# Editing a nanobody against a carboxypeptidase regulatory-like domain protein

The target was a carboxypeptidase regulatory-like domain-containing protein from Pirellulaceae, possibly a single domain of it.

Target sequence: MLAGCEEAKPGLKGVQGKVTVDGQPAPEGSQVSFNLVGGSYSFTTRTSATGEYSYLPPPQAPLEAGEYEVAVLPPPSQTTTDETGLSIEVKTKGAPKNYGKFSDPKSSGIKATLGGEVITLDIAVET

Starting nanobody (VHH): QVQLVESGGGLVQAGGSLRLSCTASGYTDSIDILAWYRQAPGKERELVAAITRRGTTAYADSVKGRFTISRDNTKNTVSLQMDSLKPEDTAVYYCNAELRFPEYGFSQKFWGQGTQVTVSS

The two are predicted to dock like this:
Amino acid sequence: MLAGCEEAKPGLKGVQGKVTVDGQPAPEGSQVSFNLVGGSYSFTTRTSATGEYSYLPPPQAPLEAGEYEVAVLPPPSQTTTDETGLSIEVKTKGAPKNYGKFSDPKSSGIKATLGGEVITLDIAVET
Amino acid sequence: QVQLVESGGGLVQAGGSLRLSCTASGYTDSIDILAWYRQAPGKERELVAAITRRGTTAYADSVKGRFTISRDNTKNTVSLQMDSLKPEDTAVYYCNAELRFPEYGFSQKFWGQGTQVTVSS
Repeated sequence: MLAGCEEAKPGLKGVQGKVTVDGQPAPEGSQVSFNLVGGSYSFTTRTSATGEYSYLPPPQAPLEAGEYEVAVLPPPSQTTTDETGLSIEVKTKGAPKNYGKFSDPKSSGIKATLGGEVITLDIAVET
Repeated sequence: QVQLVESGGGLVQAGGSLRLSCTASGYTDSIDILAWYRQAPGKERELVAAITRRGTTAYADSVKGRFTISRDNTKNTVSLQMDSLKPEDTAVYYCNAELRFPEYGFSQKFWGQGTQVTVSS
């Protein structure tokens, strides 16, 4: 058994991977949203400078198991931030356009079943 | 573990007003942002307005000056006053609660069932 691989994540449920847009790493801060089919739950994570993302929730914020539809959105161009650092992100007129069908979970064609072991899901967005 | 129930939708003539309401239950002390989104047929779901726990607001450009979001933290409600309604405001409106986990780099969102707003010309 390798050190650090001792099922230190039993019950860890999540997803990780890389997003590309037209073959290039997605812009840093691109949004990857996972939307539970048949439910009222979703989660969103952001890509790094290399286009990588991860969602590895701690036990106090558990993932709901099930089938998810996935959308990818560009980074927002405008935020409003309150005194505690919470920010609200809105689309502005000059913002990059959304990624067509890939920005709507129902039309993206990207699905994942989550709730077991962590999976890797690489996402290729074509514009 | 947040449930959201919307009310207040309906049919209204252009130039009219509606007020949407949404009540949150469950783990409401953890809600950082309450928001209204909308989705018209054939279009993406879009943010209409959002309000933080401390009362800071943001609005989509298309509704600024016409819509007002407000929040009552003691009742766990969020409301959207919609004035000067236009046919292009016709959509299903969804209440949304967002829990932010900045130390982990993600957020979780919970959605209401949606309420229809139809603005006739």

The site comprised the target's Y41–R46 strand, the proline-rich stretch from Y55 to E64, and the strands and turn from T80 to V90. Numbering runs sequentially along each chain and follows no antibody scheme. All structures and binding effects were computed, and none was tested by experiment.

In the starting model, the binder's CDR3 and W111 paired with target S40–T45, while its CDR2 lay against target D82–I88. Each trial modified the best design so far and was compared with it.

## 1. F101V

Predicted affinity for the target worsened sharply with F101V, which was dropped. In CDR3, F101 had rested against target A61, whereas the smaller valine met target P58. Binder G105 also lost its backbone hydrogen bond to target T45, and binder R54 its packing against target E83. The ring's reach may have helped seat the loop.

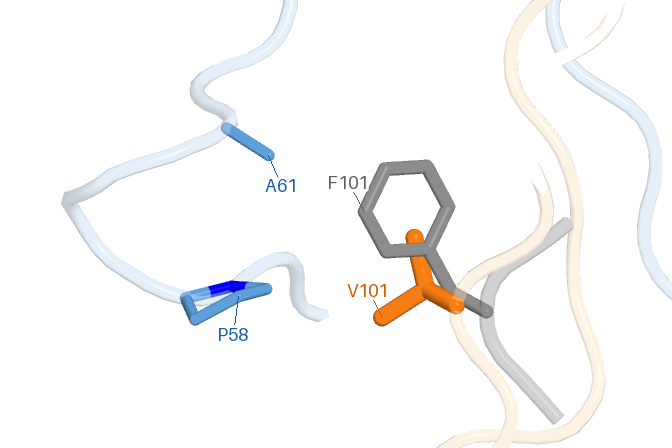
F101V beside target P58 and A61, with the old side chain gray, the new one orange and target residues blue. In every panel, a dashed line is a polar contact in that particular model; a bond that most other predictions lack is treated as absent in the text.

## 2. T56E

T56E made the binder bind worse in the model and was not kept. The CDR2 threonine had contacted target D82; glutamate only grazed target T81, L86 and I88, and binder T52 lost its hydrogen bond to D82. Placing a negative charge near that aspartate was probably unfavorable.

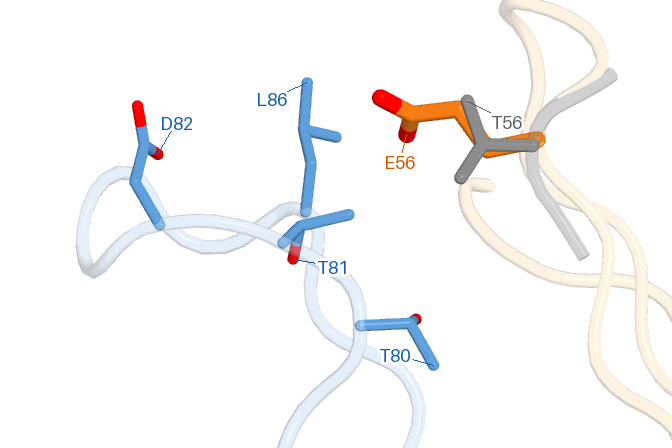
T56E with target T80, T81, D82 and L86.

## 3. I33T/F101S

When introduced together, I33T and F101S greatly impaired predicted binding and were discarded. I33 in CDR1 had brushed target S87 and I88, and F101 had contacted target A61. The variant could not be placed reliably on the target, so its contacts were unknown. Both edits made a hydrophobic side chain smaller and polar. Their effects were not separated, although trial 1 had suggested that position 101 was sensitive.

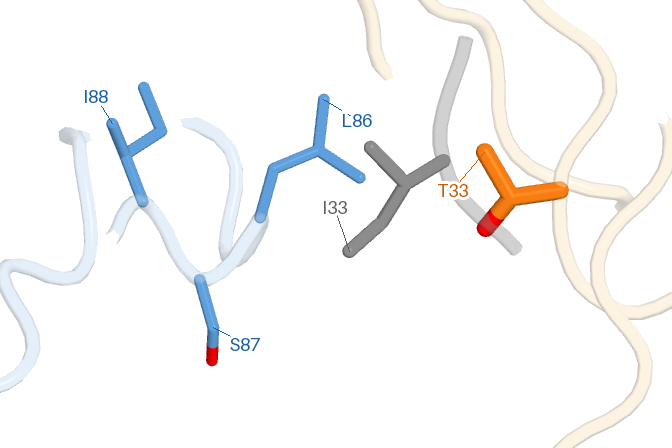
I33T with target L86, S87 and I88.

## 4. T57L/S107V

The predicted affinity of the T57L/S107V variant came out behind the best design so far, which was retained. CDR2 position 57 exchanged faint contacts with target T80 and I88 for one with T84. In CDR3, V107 preserved the serine's backbone hydrogen bond to target T44. Elsewhere, binder D32 left target L86, and binder T52 lost both its hydrogen bond to target D82 and its contact with I88. This loosening may explain the decline, but neither edit was isolated.

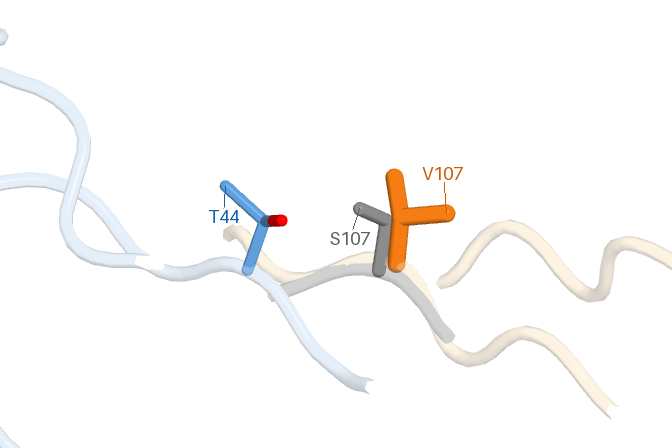
S107V with target T44.

## 5. Y104F

Y104F did not appreciably move predicted binding, and tyrosine stayed. Either ring at this CDR3 position lay against target P58. Aromatic faces pack well with proline, and the hydroxyl appeared to contribute little.

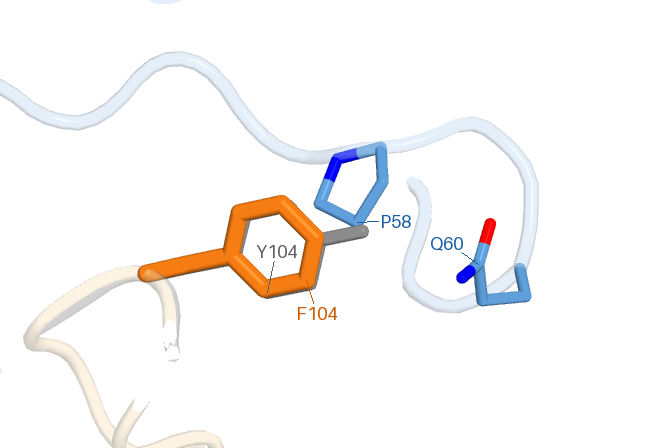
Y104F with target P58 and Q60.

## 6. R54K

With R54K, predicted affinity was roughly maintained, and the edit was not adopted. The CDR2 arginine had contacted target E83 and T84 and formed a salt bridge with E83. Lysine kept only the T84 contact, suggesting that the bridge added little, as is common for exposed ion pairs.

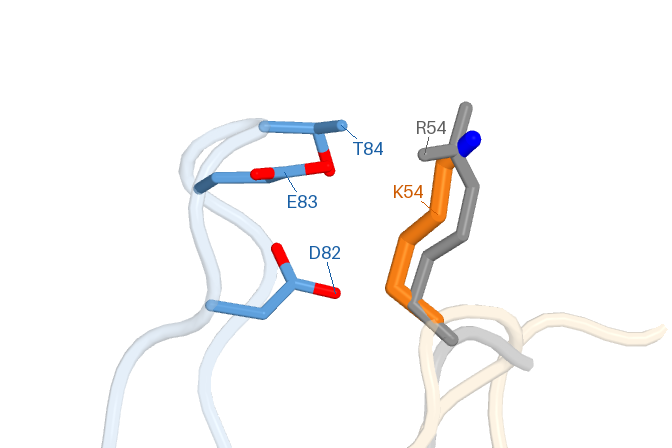
R54K with target D82, E83 and T84.

## 7. Y59P/F110M

Y59P/F110M made the modelled binding worse and was set aside. CDR2 position 59 lost a marginal contact with target V90, while M110 in CDR3 still lay against target Y41, as phenylalanine had. Binder T52 lost its hydrogen bond to target D82, and binder R54 its packing with target E83 and T84. Proline, which restricts the backbone and lacks an amide hydrogen, may have distorted CDR2, though a cost from methionine could not be excluded.

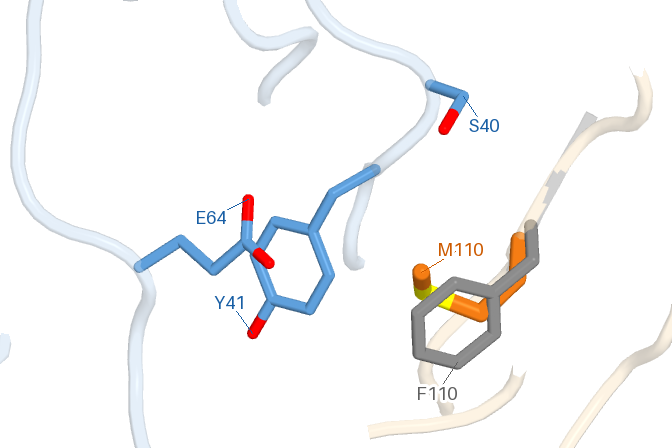
F110M with target S40, Y41 and E64.

## 8. F106G/K109F

Introducing F106G/K109F improved predicted binding, and this variant became the best design so far. Both edits were in CDR3. F106 had contacted target T45, Y55, P57, P58 and A61, whereas glycine only skimmed T44, T45 and Y55. F109 retained the lysine's backbone hydrogen bond to target S42 and added packing against T44. Binder Y104 gained target P57, while binder R54 lost its salt bridge to target E83.

The new ring may have covered the strand's threonine while glycine let the loop settle differently, but the credit belonged to the pair. A residue with many contacts had been replaceable in this combination.

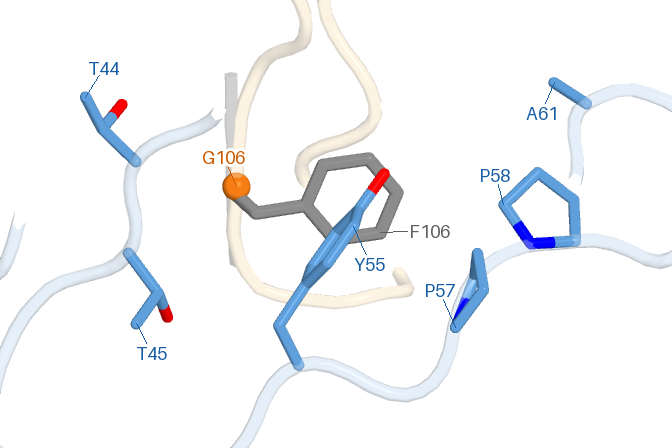
F106G with target T44, T45, Y55, P57, P58 and A61.

## 9. G105S

The G105S variant came out about even in predicted affinity, so glycine was retained. Both residues at this CDR3 position hydrogen-bonded to target T45 through the backbone, an interaction that needs no particular side chain. Serine apparently fitted without adding anything.

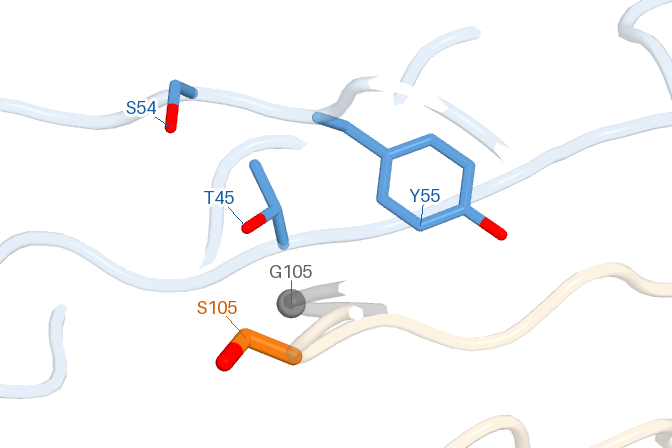
G105S with target T45, S54 and Y55.

## 10. T52I

T52I left predicted binding essentially unchanged and was not carried forward. In the best design so far, this CDR2 threonine contacted target L86 and no longer showed its hydrogen bond to target D82. Isoleucine, also branched near the backbone, kept the L86 contact, so shape may have mattered more here than the hydroxyl.

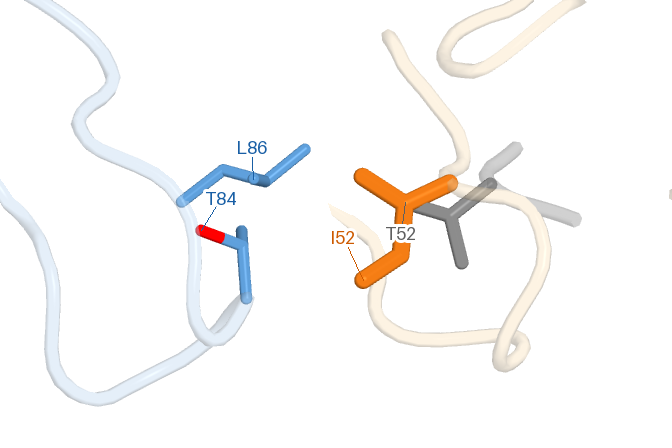
T52I with target T84 and L86.

## 11. F110G

Predicted affinity worsened with F110G, and the edit was dropped. The CDR3 ring had lain against target Y41; glycine made only slight contact with target S40. Binder G105 lost its hydrogen bond to target T45, and binder Q108 its packing with target Y55. New contacts from binder Q1 to target Y41, and from binder Y27 and F101 to target Q60, did not compensate. The ring probably both covered Y41 and steadied the paired strand.

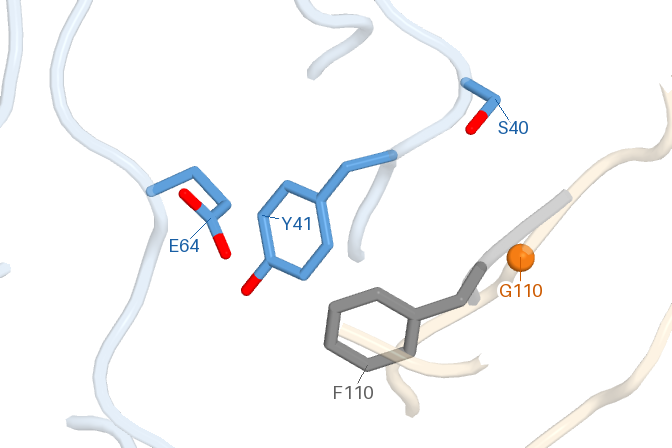
F110G with target S40, Y41 and E64.

## 12. A50V

A50V made the binder bind about the same in the model, and alanine stayed. At this CDR2 position, alanine had contacted target L86, while valine met I88 instead. Trading one aliphatic partner for another apparently offered no net gain.

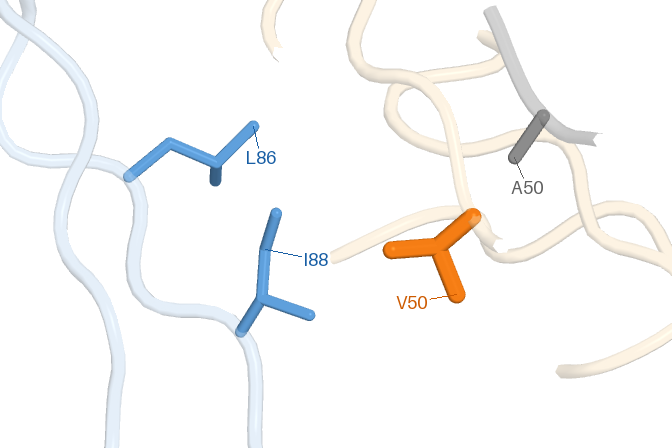
A50V with target L86 and I88.

## 13. Y104I

When introduced into this binder, Y104I impaired predicted binding, and it was not kept. Tyrosine had covered target P57 and P58; isoleucine shifted to Y55, L56 and P57. Binder Q108 lost its packing with target Y55, and binder I33 with target L86. Given the earlier tolerance of phenylalanine, the position seemed to favor an aromatic ring over hydrophobicity alone.

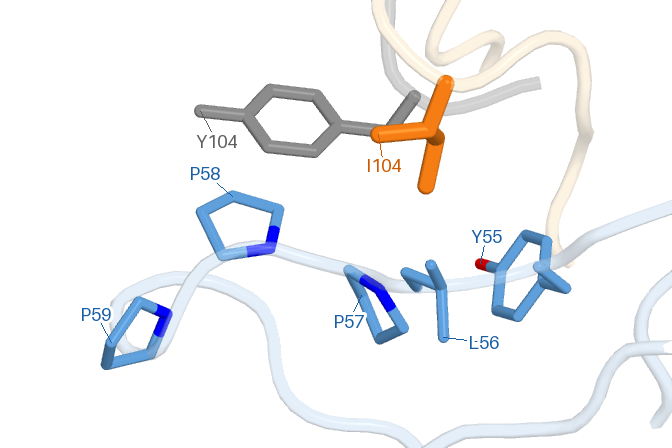
Y104I with target Y55, L56, P57, P58 and P59.

## 14. T56M/G105Y

The T56M/G105Y variant fell behind the best design so far in predicted affinity and was discarded. Binder T56 had by then no persistent target contact, whereas methionine reached target T80, T81, D82 and I88. Y105 preserved the backbone hydrogen bond to target T45, but binder Q108 again lost its packing with target Y55. Tyrosine may have crowded CDR3 where serine had fitted, although the pairing left the cause unresolved.

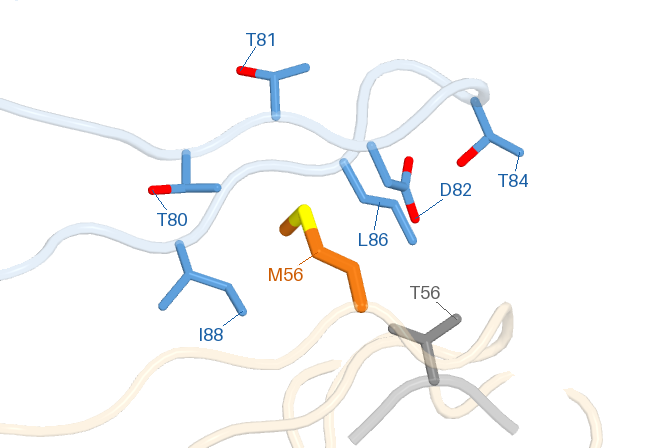
T56M with target T80, T81, D82, T84, L86 and I88.

## 15. Q108F

Q108F greatly impaired predicted binding, and glutamine was retained. This CDR3 residue had nestled against target Y41 and Y55, hydrogen-bonding to both and to the backbone of A61. Phenylalanine kept only packing with Y55. Binder F101 moved from target A61 to Q60, and binder W111 lost its packing with target S40. The amide, able to donate and accept hydrogen bonds, probably anchored the loop in a way the ring could not.

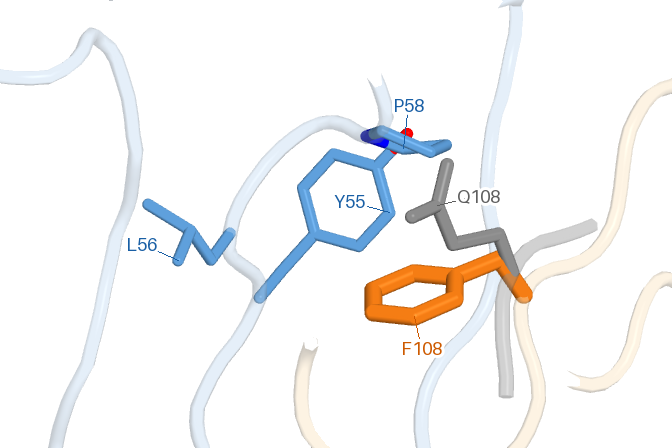
Q108F with target Y55, L56 and P58, showing the old binder superimposed on the new pose.

## 16. D29F

Predicted affinity improved with D29F, which was carried forward. The CDR1 aspartate had made no lasting target contact, while phenylalanine lay against target Q60. Binder R54 regained its salt bridge to target E83, and binder I33 lost contact with target L86. The ring probably extended the interface over Q60; removing a negative charge near an acidic target may also have helped.

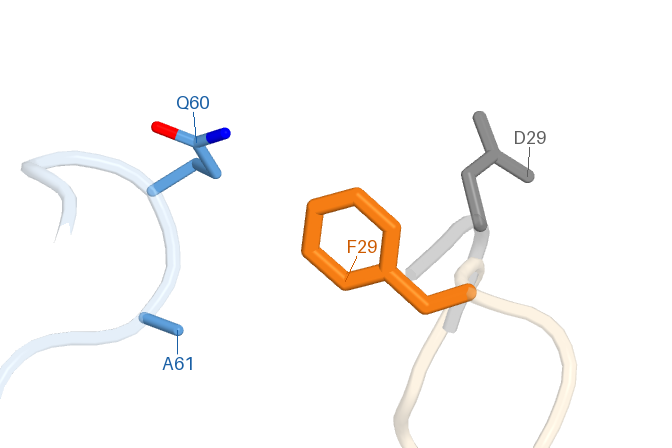
D29F with target Q60 and A61.

## Resulting design

The best design overall carried D29F/F106G/K109F. It was predicted to bind far better than the starting nanobody, and its interface was modelled with confidence.

Final sequence: QVQLVESGGGLVQAGGSLRLSCTASGYTFSIDILAWYRQAPGKERELVAAITRRGTTAYADSVKGRFTISRDNTKNTVSLQMDSLKPEDTAVYYCNAELRFPEYGGSQFFWGQGTQVTVSS

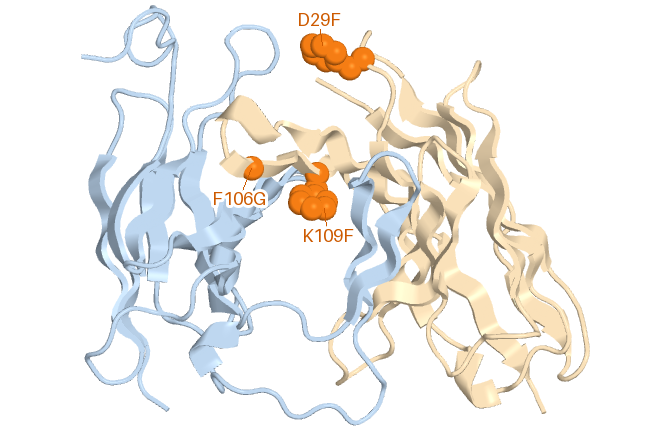
The final complex, with the target pale blue, the binder pale orange and side chains that differ from the start as orange spheres.

## What the predictions favored

The predictions favored a binder whose backbone paired with the target strand, joining binder G105, S107, F109 and W111 to target T45, T44, S42 and S40, respectively. Glutamine at binder position 108 appeared central, hydrogen-bonding to target Y41, Y55 and A61. Aromatic side chains suited the surrounding surface: binder F101 against target P58 and A61, tyrosine or phenylalanine at 104 against the target prolines, F110 against target Y41, and F29 against target Q60. Binder G106 and F109 were favored as a pair, and glycine or serine suited position 105.

The target's D82–I88 patch allowed some conservative changes, accepting alanine or valine at binder position 50, threonine or isoleucine at 52, and arginine or lysine at 54. The predictions argued against shrinking binder F101 or F110, making position 104 aliphatic, replacing the Q108 amide with a ring, or placing glutamate at position 56 near target D82. Added contacts did not ensure a predicted gain, particularly when CDR3 lost its fit against target T45 or Y55.